The target is a protein of the low molecular weight phosphatase family. The site bound by the modelled nanobody lay toward its C-terminal end, across helices, strands and adjoining loops.

Target sequence: MKKKINVLFVCIANSCRSQMAEALFNELASNYAVDATAASAGTVPADDVNPSALKVLKELNIDHHSDPKILSDEMMSEADVIISMGCMASDFCPVTFIPKTQDWRINDPVSHPIEKFREVRDVIKEKVDILLQELSKSEK

Starting nanobody: QLQLVESGGGLVQAGGSMRLSCAASGSSIFKNSGWHRQAPGKQRELVAAINDGLTGYDDSVKGRFTISRDNTKNTVYLQMNSLKVEDTAVYYCARWLIYRPDDPYWGQGTQVTVSS

In silico complex, binder last:
Amino acid sequence: MKKKINVLFVCIANSCRSQMAEALFNELASNYAVDATAASAGTVPADDVNPSALKVLKELNIDHHSDPKILSDEMMSEADVIISMGCMASDFCPVTFIPKTQDWRINDPVSHPIEKFREVRDVIKEKVDILLQELSKSEK
Amino acid sequence: QLQLVESGGGLVQAGGSMRLSCAASGSSIFKNSGWHRQAPGKQRELVAAINDGLTGYDDSVKGRFTISRDNTKNTVYLQMNSLKVEDTAVYYCARWLIYRPDDPYWGQGTQVTVSS
């Protein structure tokens, strides 16, 4: 029986990197033999998703609709895989969540020109493809 | 094919220190390692974990135990300081494949006994 895999992307503001990761994961998941979905959250969420993040996703024909939200222990417990964009310090993560957490250390494009957002989007897309490849190896 | 070899356990007096080691044989893609312990009559519990630069500790050992990794030796360590009788347990090394946290590879376990 297939089990749906829940992936959680985390950054500080949940306005750029983790939002792009969520959008890219959910768009690309259908290319793989895996039943998986992603959500995202922040440790100190912003009010809105960064407009440049939405713009560079739209360049790939991805219409992303999500709001920044606060990271909770419930979200971490329900996730099968947790991906930090580089924003989580060890002191904030209960030990039981460390085994399912990976730190991608994605550069923050905020306050840079749109070209930096494209670079970050493309790095995230590559890592998402690798993640989906690894998750699909668990499926029959 | 993959074998985890734990070492460093034994008998120590309360207040003492001990270092556990967990060496992995073969090529390793594990960035995720942890130490669990199981005291007599208790469930196995995760006390320290290291995952690609993220470290975490159970509250009962925080400030006393330190997990670390030496990639050149493919070895994970648990430094245990200020040991208490309550730390007496069999300690198990665990390693996880990337993105596979619910299916760890286990070591055989090493006994740590803290006498008063």

All structures and effects on binding described here were computed by prediction, and none was measured in an experiment. Each design placed substitutions in the baseline, the best nanobody up to that point. Target residues are marked as such, and all others are the nanobody's.

The first design combined G53Y in CDR2 with L97I in CDR3. G53 had only grazed target S90 and R105, and L97 had no stable contact. The pair gave a predicted gain and became the baseline. Y53 hydrogen-bonded to target Q102 and lay against target Q102 and D103, while I97 found no partner. Covering this strand may have outweighed the loss of D52's salt bridge to target R105.

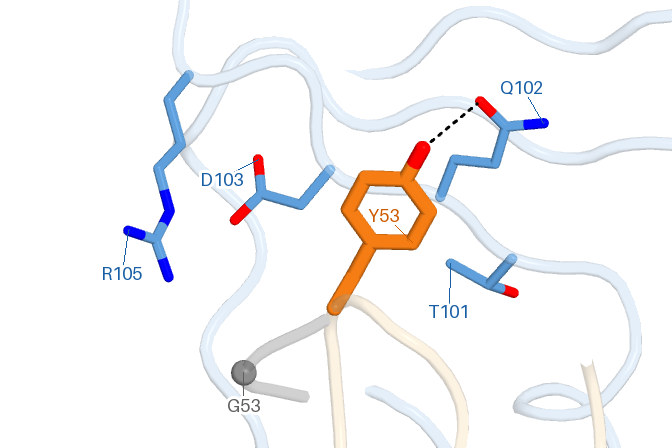
G53Y beside target Q102, D103 and R105, with the old side chain gray, the new one orange and target residues blue. The close-ups each come from a single predicted structure, whose polar contacts are dashed; only those that persist from model to model count as bonds in the text.

I50M and G56D changed CDR2 residues that both brushed target I98, with G56 also near target V95. The design scored far below the baseline. It could not be placed reliably, so contacts offered no explanation.

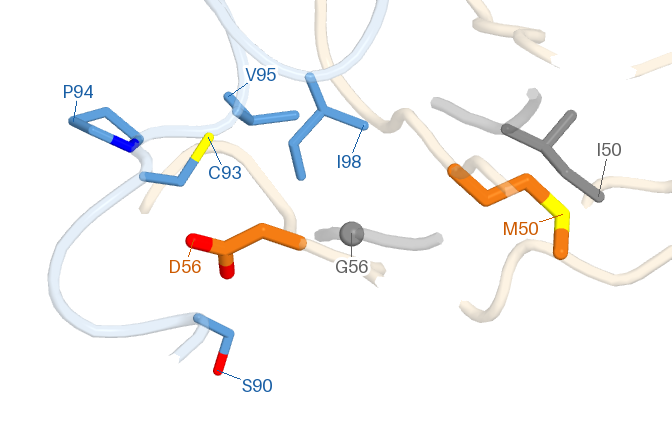
I50M and G56D near target V95 and I98.

Next, I50P was paired with Y53P, replacing the light contact with target I98 and the ring on target Q102 and D103. A large predicted loss followed, with no dependable pose. Proline restricts the backbone and lacks an amide hydrogen, so two may have distorted CDR2.

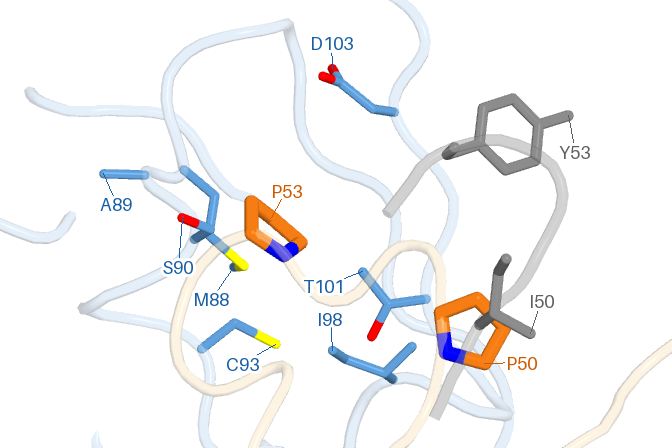
I50P and Y53P laid onto the earlier pose, near target S90, I98 and D103.

A49Y, W96F, I98S and P101K altered residues touching target I98, P99, Q102 (faintly) and K100, respectively. Together they scored far below the baseline, and the pose was uncertain. Tyrosine may have been too bulky for alanine's place, though it was not tested alone.

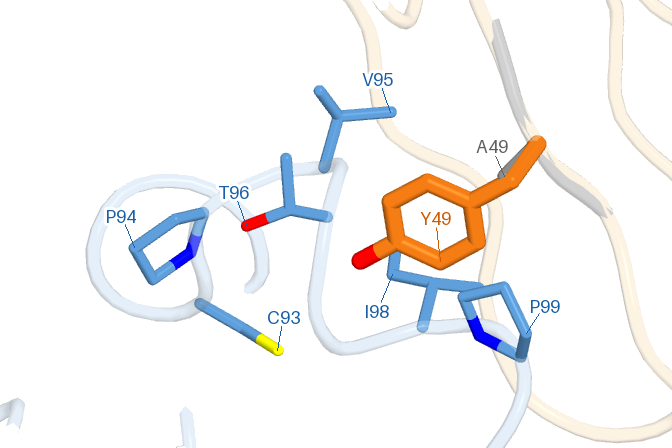
A49Y laid onto the earlier pose, near target V95, I98 and P99.

Another design combined A49V, Y53S, W96V and Y99F. The first three positions had rested on the target's I98–D103 stretch, and Y99 on target V81, L131, E134 and L135. The predicted loss was large. No reliable complex emerged, perhaps because two aromatic contacts were removed at once.

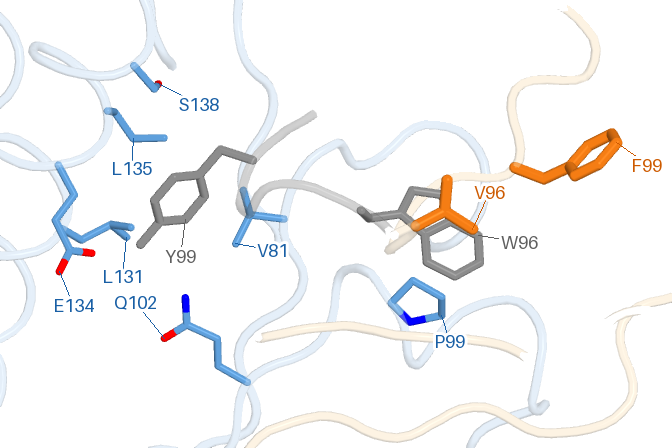
Y99F and W96V laid onto the earlier pose, near target V81, P99 and L131.

N51V, Y53T, T55V and Y57V all fell in CDR2. N51 had hydrogen-bonded to the backbone of target I98 and T101, and Y53 to target Q102, while T55 and Y57 were peripheral. The design scored level with the baseline and was not kept. V51 leaned on target I98, T53 and D52 bonded to target R105, and W96 bonded to the backbone of target P99, plausibly offsetting the lost bonds.

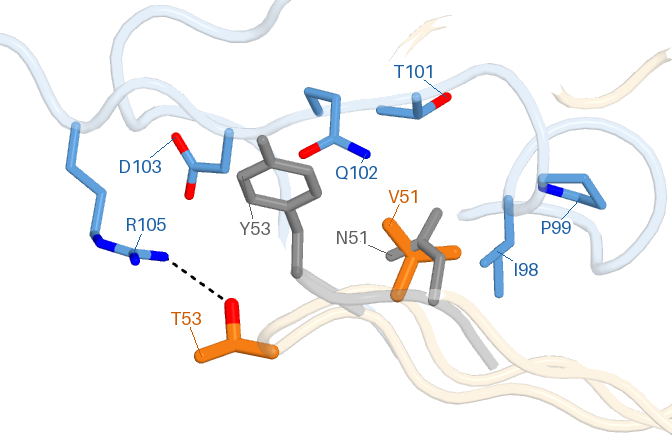
Y53T and N51V with target I98, T101 and R105.

Y53G alone removed the ring from target Q102 and D103, leaving I97 in place. It scored below the baseline. Glycine only skimmed target R105, suggesting that the tyrosine's contacts were useful in this version of the loop.

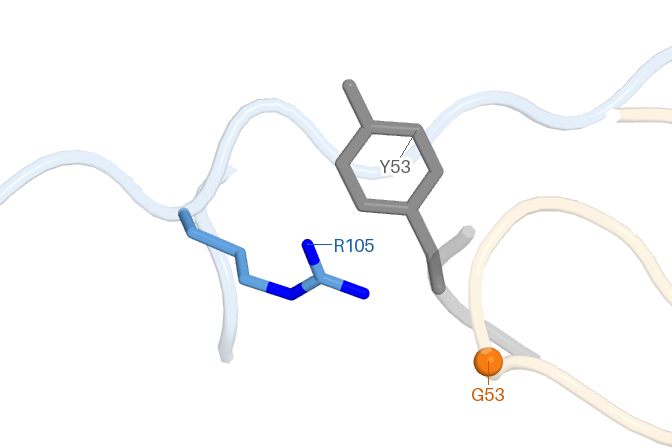
Y53G near target R105, with the old binder laid onto the new pose.

Y99I put a branched side chain in place of the ring lying on target V81, L131, E134 and L135. The result was a predicted loss. I99 met target I5 and S138 instead, and may have left that largely hydrophobic patch poorly covered, although binder I98 reached target V81.

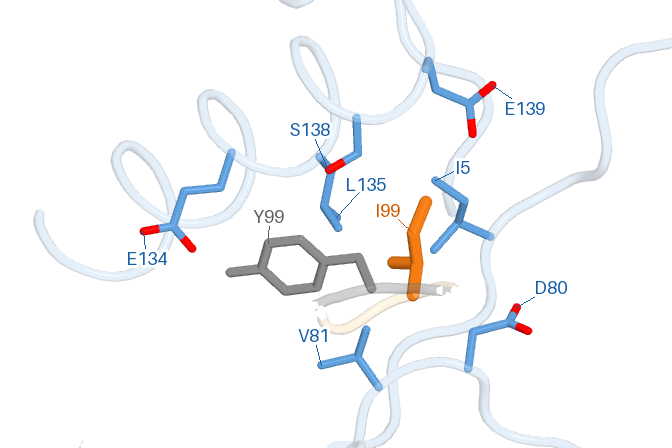
Y99I among target I5, V81, L135 and S138.

I29E, N32R, Y53D and Y99F came together. I29 had no steady partner, N32 bonded to the backbone of target P99, and the tyrosines covered target Q102 and the hydrophobic patch. This design fell far below the baseline. F99 retained the patch and D53 formed a salt bridge with target R105, but R32 hardly engaged. The hydrogen bonds lost at 32 and 53 were possible causes.

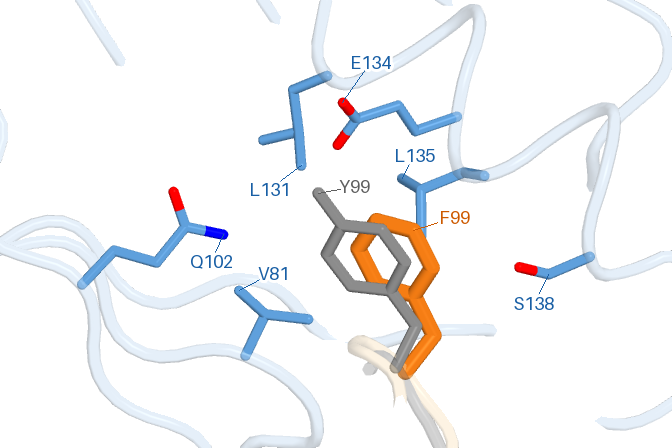
Y99F against target V81, L131, E134 and L135.

N51E and L54Y replaced two residues that met target I98 and T101, N51 through hydrogen bonds and L54 through packing. They brought a large predicted loss and no trustworthy pose. Added charge and bulk may have fitted poorly there.

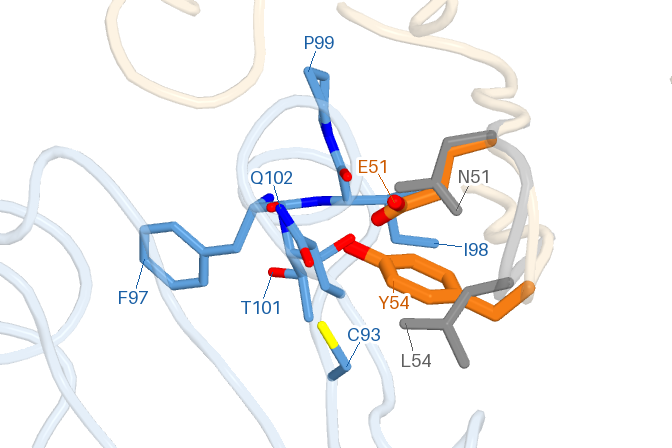
N51E and L54Y laid onto the earlier pose, near target I98 and T101.

K31Y, N32S, Y53D and P104L changed two residues without stable contacts, along with N32 on target P99 and Y53 on target Q102 and D103. The design scored below the baseline. S32 preserved the backbone bond, and D53 paired with target R105. That salt bridge may not have replaced the ring's contribution, and P101 also lost target K100.

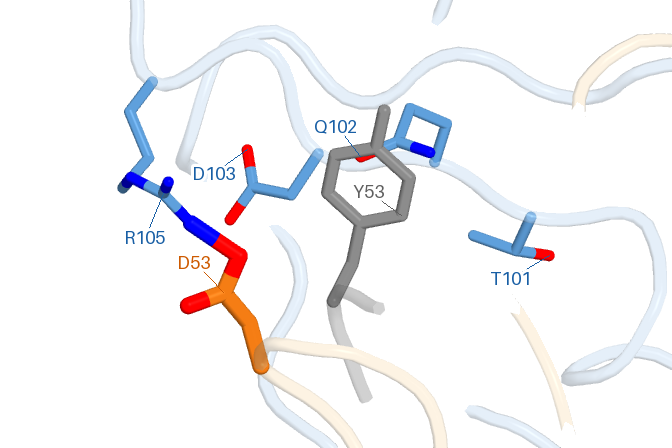
Y53D with target Q102, D103 and R105.

N51S, Y53R, G56T and I98P altered the residues bonded to the target's backbone and its Q102, plus G56 near target V95 and binder I98 near target Q102. The predicted loss was large. Without a reliable pose, it could not be traced to any contact.

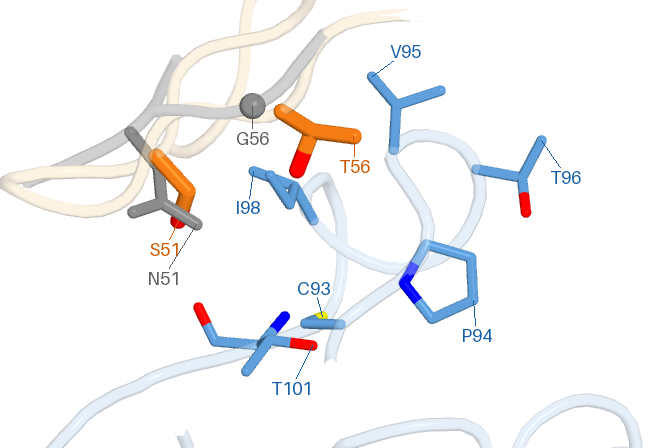
G56T and N51S laid onto the earlier pose, near target V95, I98 and T101.

N51I and G56Y exchanged the amide bonded to target I98 and T101 and the glycine beside target V95 and I98. They scored far below the baseline, and placement was uncertain. Every design replacing G56 had fared this way, hinting at limited room, though none isolated it.

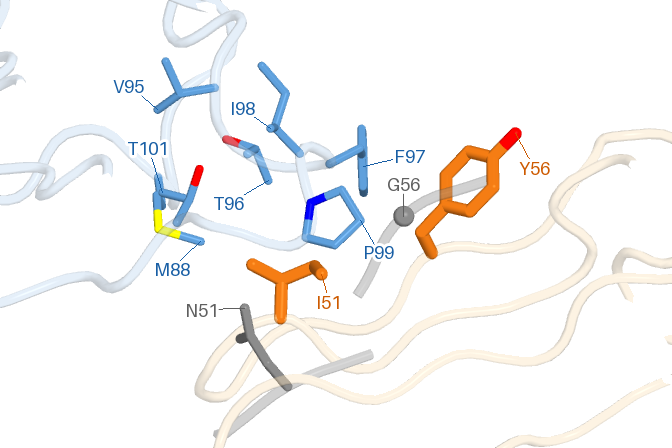
N51I and G56Y near target V95, I98 and T101.

Y53G was then joined by W96Y, changing the rings on target Q102 and P99, respectively. A predicted loss resulted. Y96 still lay on target P99, and D52 regained its salt bridge to target R105. As Y53G alone had fared similarly, the missing Y53 was the likelier cause.

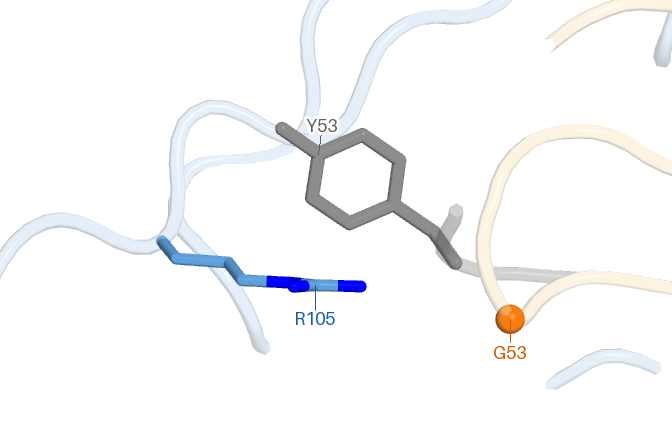
Y53G beside target R105, with the old binder overlaid on the new pose.

Y99G removed the side chain covering target V81, L131, E134 and L135. It scored above the baseline and was carried forward. G99 made only glancing contacts, but K31 formed a salt bridge with target E134, binder I98 packed against that glutamate, and I97 reached target S138. Glycine's flexibility probably let CDR3 settle in a way that isoleucine had not allowed.

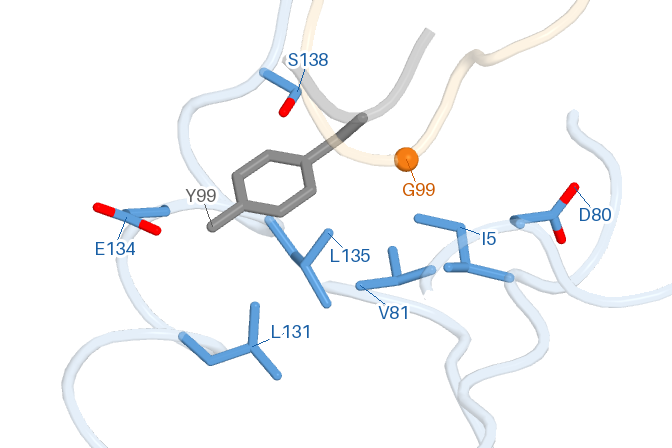
Y99G with target V81, L131, E134 and S138.

L54G took away the leucine resting on target S90, I98 and T101. The predicted loss was large. G54 had no stable contact and Y53 lost its bond to target Q102, so the leucine seemed both to cover this surface and to steady its neighbour.

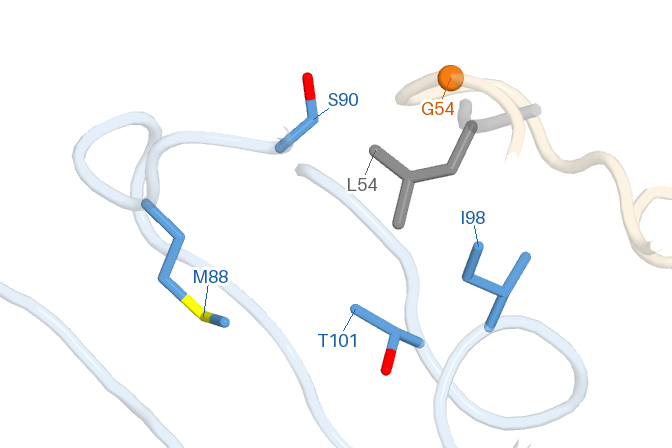
L54G with target S90, I98 and T101.

N51R replaced the asparagine bonded to the backbone of target I98 and T101. It scored far below the baseline. R51 lay against target Q102, Y53 shifted from there toward target R105, and L54 lost target T101. The long arginine apparently competed with both neighbours for space.

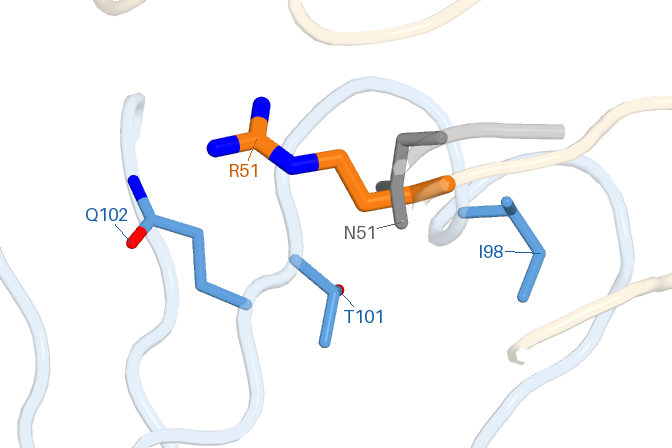
N51R with target I98, T101 and Q102.

N51R, Y53G, L54G and W96Y were then combined. N51 and L54 had shared target I98 and T101, Y53 had covered target Q102 to W104, and W96 had sat on target P99. The combination gave a predicted gain and became the baseline, although each substitution had appeared in a losing design. R51 now packed against target I98 and T101, N32 gained bonds to their backbone, and Y96 kept target P99. The glycines probably freed room for arginine to take over the leucine's surface, though no single substitution could be credited.

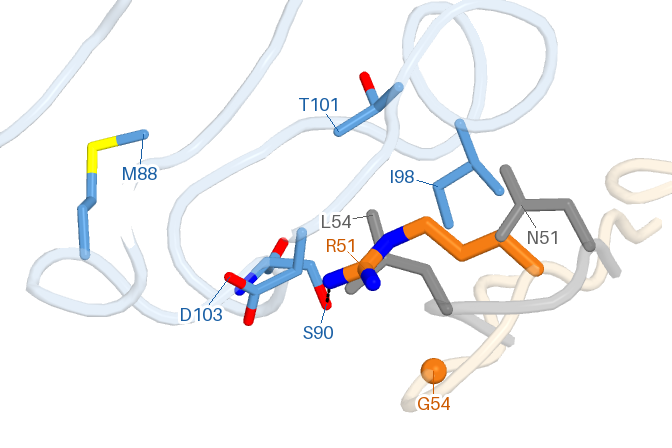
N51R and L54G with target S90, I98 and T101.

This design was the best overall, scoring far above the start with a confidently predicted interface. It carried N51R, L54G, W96Y, L97I and Y99G, with position 53 back at glycine.

Final nanobody: QLQLVESGGGLVQAGGSMRLSCAASGSSIFKNSGWHRQAPGKQRELVAAIRDGGTGYDDSVKGRFTISRDNTKNTVYLQMNSLKVEDTAVYYCARYIIGRPDDPYWGQGTQVTVSS

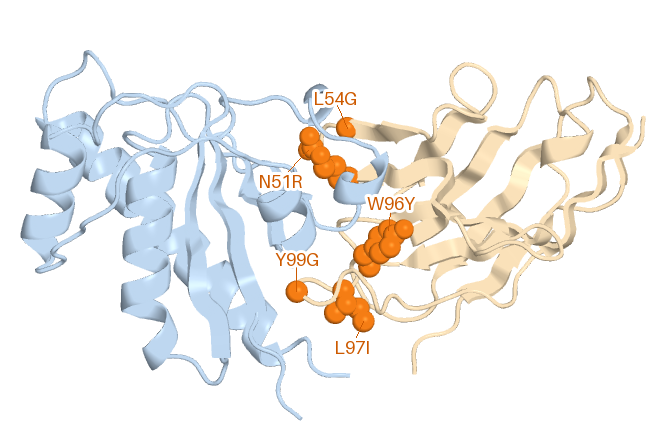
The final complex, with the target pale blue, the nanobody pale orange and side chains differing from the start as orange spheres.

The predictions favored a binder that closely covered target I98, P99 and T101. That meant a small polar residue at 32 for backbone hydrogen bonds, nonpolar L46 and compact A49, and an aromatic ring at 96. CDR2 was favored either with N51, Y53 and L54 or, better in the presence of Y96, with R51 and two glycines. In CDR3, glycine was preferred at 99, with the binder's hydrophobic I98 covering target V81, L131 and L135. Salt bridges from K31 to target E134 and from binder D103 to target K140 completed the modelled interface. The predictions disfavored making N51R or L54G alone and placing isoleucine at 99. On the weaker evidence of combined substitutions, they also disfavored prolines in CDR2, arginine at 32, and larger side chains at 49 or 56.